# Designing a minibinder against a DUF2505 protein

The target, a DUF2505 domain-containing protein from Gammaproteobacteria: MKFQQSLQYNKPSDEVIQLFGDPSYFERKFQKLNALAFDVLDQSSTGDQFSIKMKLTFPLSVPVPGFAKKVVGDTTTLIEQDSWDLAAKTGTLSVDIQGAPVKAVGQMKLVDQAGGCVNEISWDISCSVPLIGKKIEKLIADDIQAKGADDARVTNELLADNAGA

The starting 75-residue binder: DDDDDEDDEIMRQLIFILRFLIQILDDGDEDNEEIVIEALKYLKKKMKKSNGGKYKPLMKFILKLYSKVMDKIRR

Predicted starting complex, target first:
Amino acid sequence: MKFQQSLQYNKPSDEVIQLFGDPSYFERKFQKLNALAFDVLDQSSTGDQFSIKMKLTFPLSVPVPGFAKKVVGDTTTLIEQDSWDLAAKTGTLSVDIQGAPVKAVGQMKLVDQAGGCVNEISWDISCSVPLIGKKIEKLIADDIQAKGADDARVTNELLADNAGA
Amino acid sequence: DDDDDEDDEIMRQLIFILRFLIQILDDGDEDNEEIVIEALKYLKKKMKKSNGGKYKPLMKFILKLYSKVMDKIRR
């Protein structure tokens, strides 16, 4: 399933892209997003190329009944990789859900607009579950839209904090 | 050891699908009820193809969700 997402920031792209190339941004962001665990698996910064690969553990977004907790657990583990060309302000976002037949890849471009900038993301989601894979892809797409809104809000909070420090 | 790899993958897929079903049932959107019914039917069929002993708690949970959704629809 393919879809578009636009994430609005309250600062110019030159300021925002510096944050995206700062490893400490990711830890601060995911802490504000309620990550239960955050681990950097790989990181590189060479010239204008920045890449970070992370293992993230989050609580499930809804309470799990006690009997279900023994069967389905109450957390989700993700492997996320962000790669940016910091000069071109283009990048790739890859998310794998551990133990799931789901892959999400976003092609990113950060573009200036009046009042700030926008990260334009072209998403491709694949789920290989027969019969219901397309329905699952749609539900994940809705979740990516919702989580993207939270990500942008937290990033704008972090951008504002830097301005006020 | 290697014999359990396929069953472990099936179990992980079932657990993944159930996590989404729990989330959409809590959302309360009526359009999601049809998706939940389709997913529960798929899970039930998948478990029939697998050896059933270790899936028994999962089957009980799926049947409870199915009954809860059907009571809400009153069909």

The site is largely nonpolar and spans three target stretches: Leu60 to Thr76, Ile97 to Val102, and Val129 to Leu139. All structures and outcomes here are model predictions, untested by experiment. Each trial replaces binder residues in the reference, the best design so far.

## F16M and R19Y

Phe16 and Arg19, in helix 1, have no dependable contacts because the start has no reliable pose. Do these replacements reduce the predicted hold?

Yes. The pose stays uncertain, so contacts cannot explain why.

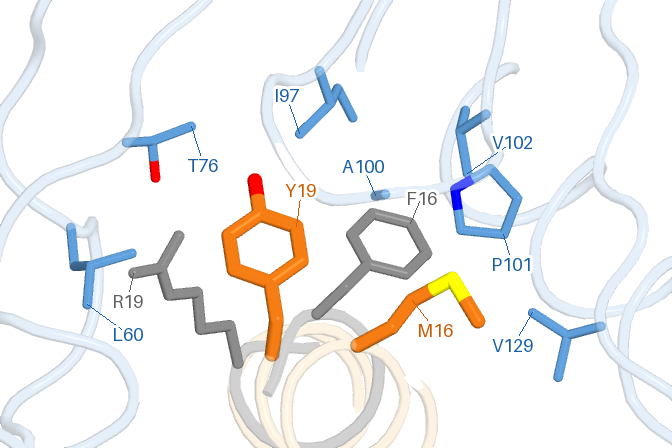
F16M and R19Y near target Leu60, Ile97 and Pro101, with old side chains gray, new ones orange and target residues blue. These views use one predicted model apiece and draw its polar contacts as dashes; the text goes by what most predictions agree on, which may be fewer bonds.

## R19M and L58N

Arg19 and helix 3's Leu58 likewise lack known partners. Is this variant predicted to bind worse?

Yes, again without a trustworthy pose. The start remains the reference.

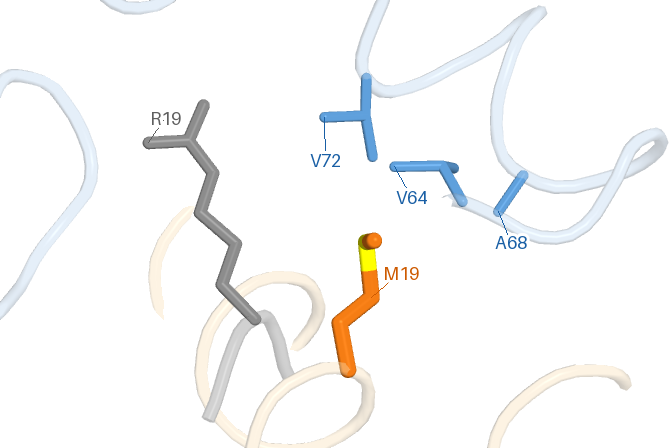
R19M near target Val64, Ala68 and Val72, with the old binder overlaid on the new pose.

## D27Q and F61V

Asp27 sits in helix 1 and Phe61 in helix 3, neither with established contacts. If only predicted gains are worth keeping, does this pair qualify?

It does, and becomes the reference. A pose emerges, with Val61 against target Phe67, Ala68 and Val71, and Gln27 grazing target Leu139. The smaller valine may let the helices approach, though either replacement could be responsible.

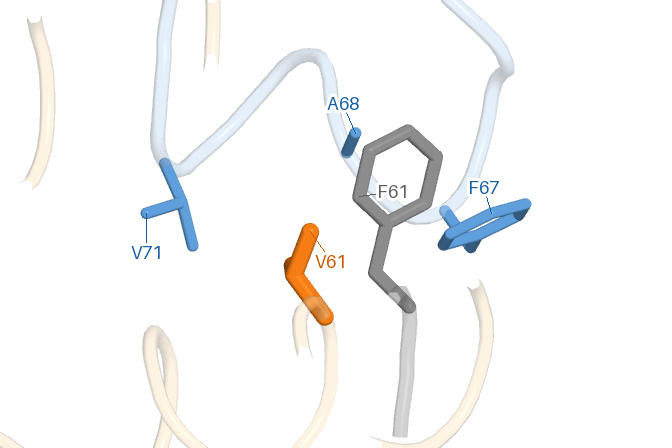
F61V beside target Phe67, Ala68 and Val71.

## F20L and A39R

Phe20 rests on target Lys135, Ile136 and Leu139, and helix 2's Ala39 on target Ile132. Does the modelled grip loosen?

Yes, and the pose becomes unreliable. A long, charged arginine plausibly fits poorly against isoleucine, but its effect is not isolated.

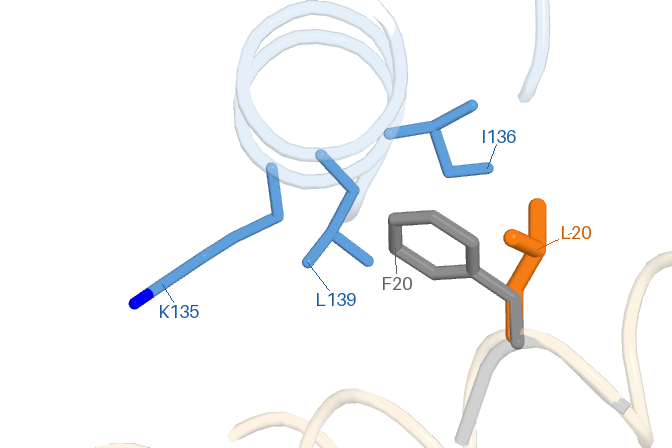
F20L beside target Lys135, Ile136 and Leu139.

## E33Y and P57K

Glu33, in helix 2, has no lasting target contact; Pro57 brushes target Val71. Is predicted binding worse?

No, it is better, and both are kept. Their contacts are unchanged, while binder Phe20 gains target Ile140. Removing proline may steady helix 3.

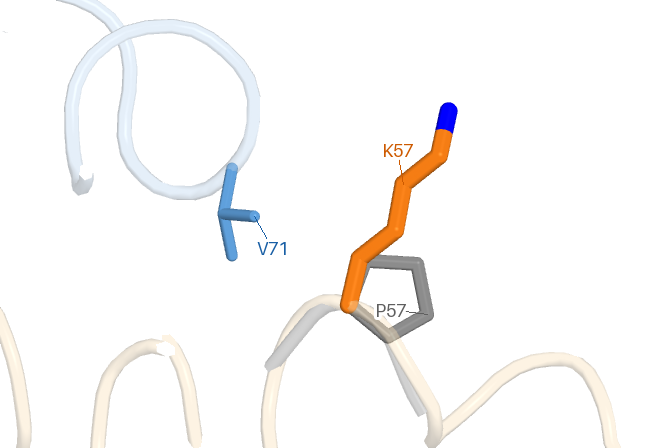
P57K beside target Val71.

## N32K and L65Y

Asn32 hydrogen-bonds to target Lys135, and Leu65 lies against target Phe67. Does this pair earn a place?

No, predicted binding falls. Lys32 loses the bond and may be repelled by the target's lysine. Tyr65 adds target Pro65, and binder Tyr42 gains target Val129, but binder Phe20, Leu21 and Ile22 each lose a contact.

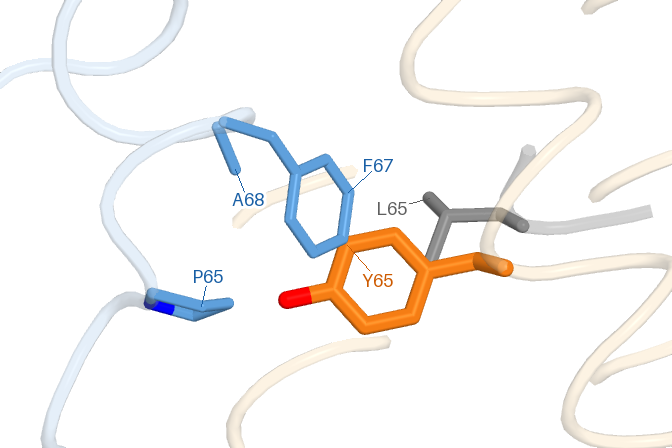
L65Y beside target Pro65, Phe67 and Ala68.

## L58Y and L65N

These helix 3 leucines touch target Val71 and Phe67, respectively. Does replacing them reduce the predicted hold?

Yes, greatly, and no reliable pose survives. Larger and more polar substitutes probably disrupt a snug hydrophobic patch.

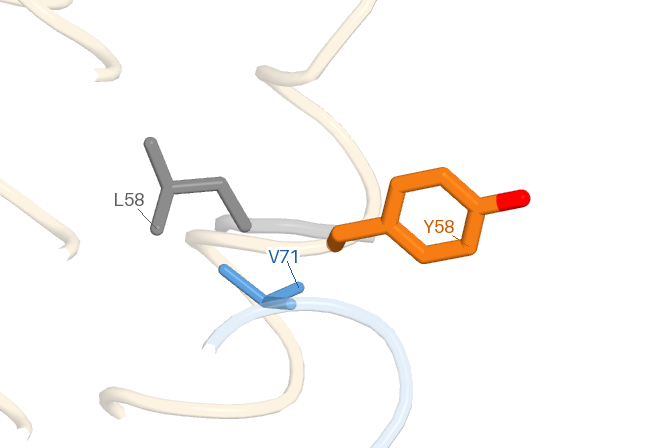
L58Y beside target Val71.

## Q13K and Y42M

Gln13 skims target Gly99, and Tyr42 leans on target Pro130. Is the variant expected to bind worse than the reference?

No, better, so it takes over. Lys13 still only skims Gly99, while Met42 touches both Pro130 and target Leu131. Flexible methionine may follow this nonpolar loop more closely than a rigid ring.

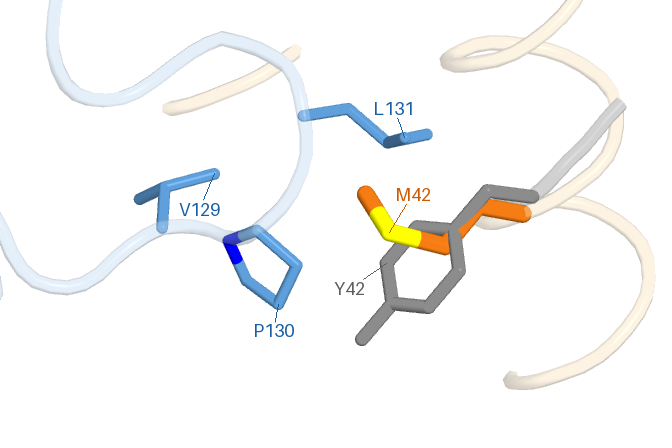
Y42M beside target Val129, Pro130 and Leu131.

## F20W and L65V

Phe20 now meets target Ile136, Leu139 and Ile140; Leu65 still meets target Phe67. Does this pair qualify as an improvement?

No, modelled binding drops. Both positions keep their partners, but binder Gln23 and Ile24 lose Leu139. Tryptophan's bulk may hold helix 1 away.

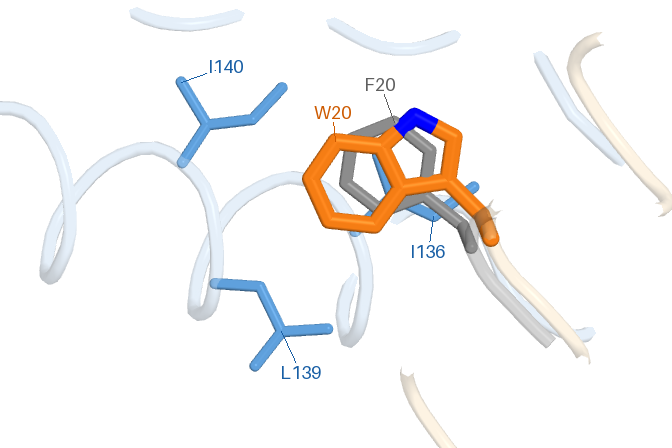
F20W beside target Ile136, Leu139 and Ile140.

## A39W and K64R

Ala39 contacts target Ile132, and Lys64 target Phe67. Is the predicted hold weakened?

Yes. Arg64 keeps Phe67, and Trp39 covers target Val129 through Ile132, hydrogen-bonding to the Pro130 backbone. Yet binder Leu21, Ile24 and Met42 each lose a contact, suggesting that the large ring displaces its neighbors.

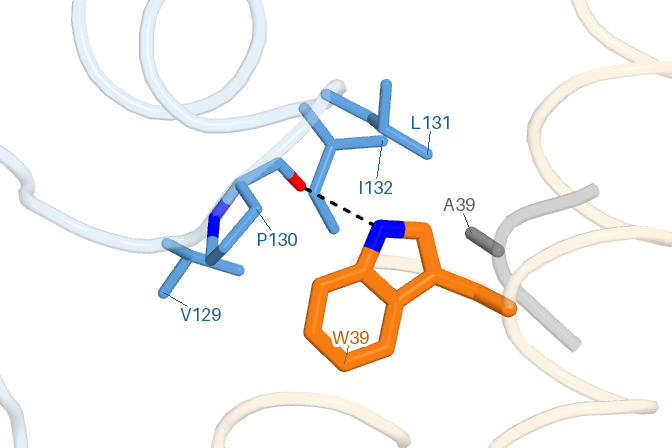
A39W beside target Val129, Pro130, Leu131 and Ile132.

## I22W and Q23M

In helix 1, Ile22 touches target Pro65, and Gln23 target Val62 and Leu139. Is this variant worse in the model?

Yes. Trp22 adds target Val64, Ala68 and a hydrogen bond to the target's Pro63 backbone, while Met23 keeps only Val62. Binder Ile24 gains target Lys135, but binder Leu18 loses target Val72, and binder Val61 and Leu65 lose target Phe67. Local gains appear to cost packing elsewhere.

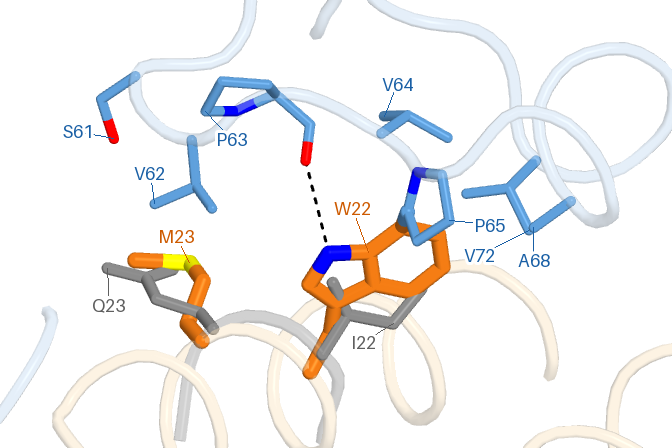
I22W and Q23M beside target Val62, Pro63, Val64, Pro65 and Ala68.

## I24A and K68D

Ile24 rests against target Leu139, and Lys68 against target Phe67. Is the pair worth keeping?

No, predicted binding declines. Both shorter side chains only graze their partners, probably offering too little nonpolar surface. Nearby contacts also shift, with binder Leu21 and Gln23 among those losing packing.

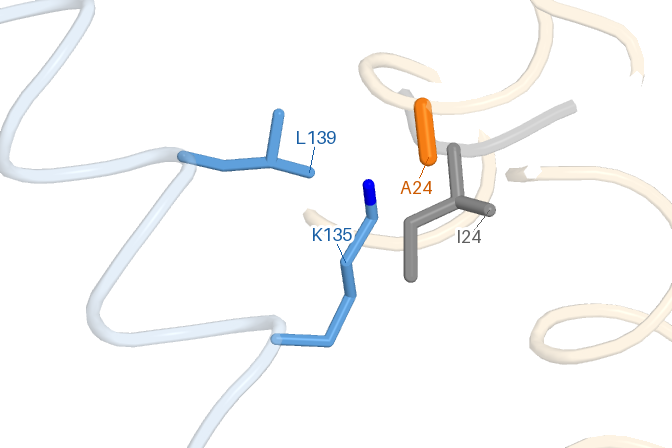
I24A beside target Lys135 and Leu139.

## L21I and S50F

Leu21 touches target Ile132; Ser50, in a loop, makes no regular target contact. Does the computed hold slacken?

No, it firms, and both carry forward. Ile21 keeps Ile132 and Phe50 finds no steady partner, so the contacts leave the gain unexplained.

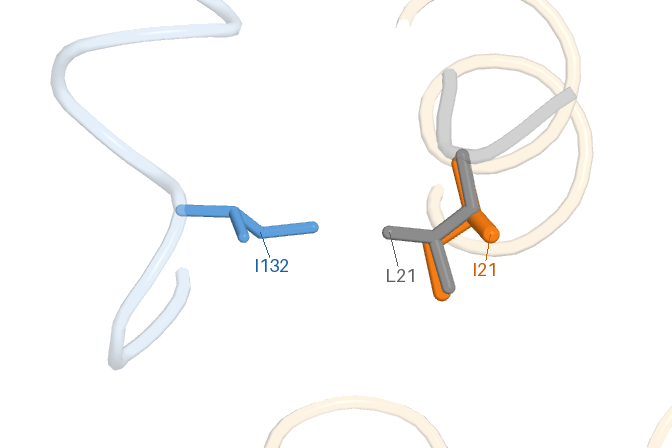
L21I beside target Ile132.

## R12M and I24W

Arg12 lies on target Gly99, and Ile24 now on target Ile132. Is predicted binding poorer?

Yes. Met12 adds target Gln98, and Trp24 adds target Lys135, Ile136 and Leu139, but binder Ile21 and Asn32 lose packing. With alanine also in a losing pair, position 24 may suit a medium-sized side chain.

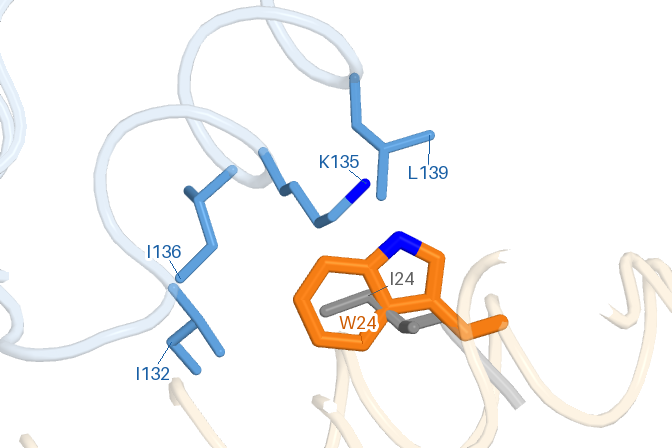
I24W beside target Ile132, Lys135, Ile136 and Leu139.

## F20A and A39V

Phe20 contacts target Ile136, Leu139 and Ile140, and Ala39 target Ile132. Does this pair make the cut?

It does: predicted binding rises, and the reference changes. Ala20 keeps only Ile136 and binder Ile21 loses Ile132, while Val39 touches both Ile132 and target Leu131. Valine may fill a space too tight for arginine or tryptophan, and alanine may allow closer seating; neither is tested alone.

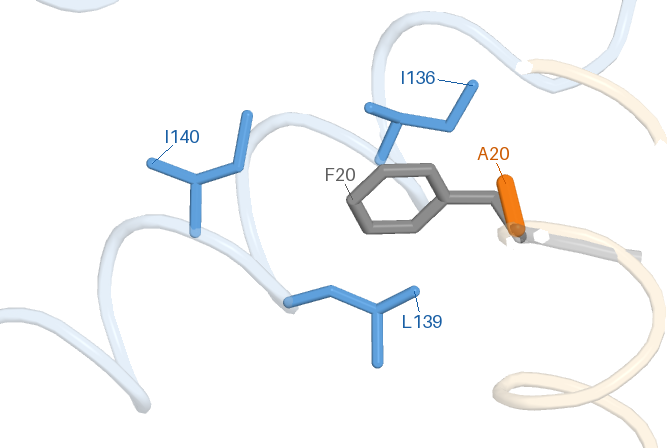
F20A beside target Ile136, Leu139 and Ile140.

## E9M and K13L

Glu9 has no persistent target contact, and Lys13 now rests on target Pro101. Is the predicted hold reduced?

No, it is about the same, so the reference stays. Met9 finds no steady partner and Leu13 keeps Pro101, suggesting that extra hydrophobicity adds little here.

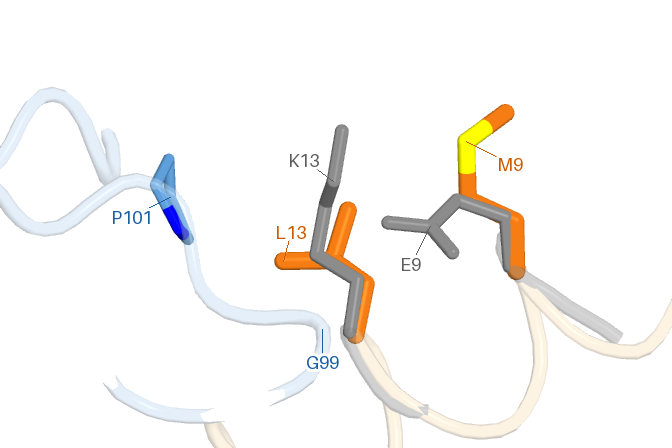
K13L and E9M, with target Gly99 and Pro101.

## What the target asks of a binder

The best design carries Q13K, F20A, L21I, D27Q, E33Y, A39V, Y42M, S50F, P57K and F61V. It has a confidently modelled interface and is predicted to bind far better than the start.

Its sequence: DDDDDEDDEIMRKLIFILRAIIQILDQGDEDNYEIVIEVLKMLKKKMKKFNGGKYKKLMKVILKLYSKVMDKIRR

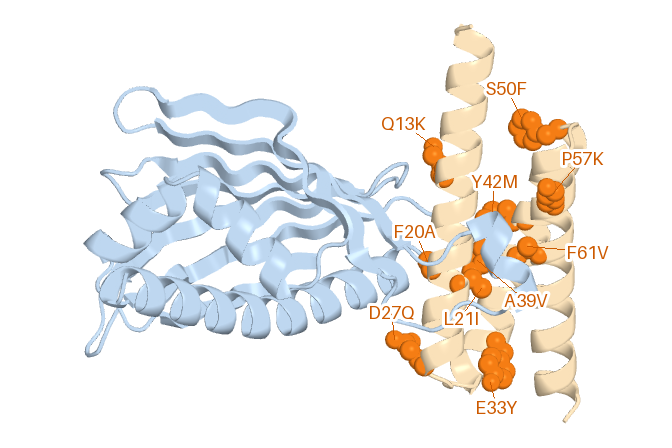
The final complex, with the target pale blue, the binder pale orange and side chains that differ from the start as orange spheres.

The predictions favor nonpolar packing from all three helices. In helix 1, Phe16 supplies a ring against target Ile97, Ala100, Pro101, Val102 and Ile136. Binder Ile15, Leu18 and Arg19 surround target Val72, with the arginine hydrogen-bonding to its backbone. Small Ala20 and medium-sized Ile22 and Ile24 extend this face.

In helix 2, the predictions favor moderate hydrophobes, Ile35, Val39 and Met42, against target Pro130 to Ile132, and neutral, polar Asn32 opposite target Lys135. In helix 3, aliphatic Leu58, Val61 and Leu65 and the long chains of Lys64 and Lys68 cover target Phe67, Ala68 and Val71.

They argue against tryptophan at binder positions 20, 22, 24 and 39, positive charge at 32 or 39, aspartate at 68, and replacing leucine at 58 or 65. Because every trial pairs two replacements, these preferences remain inferences.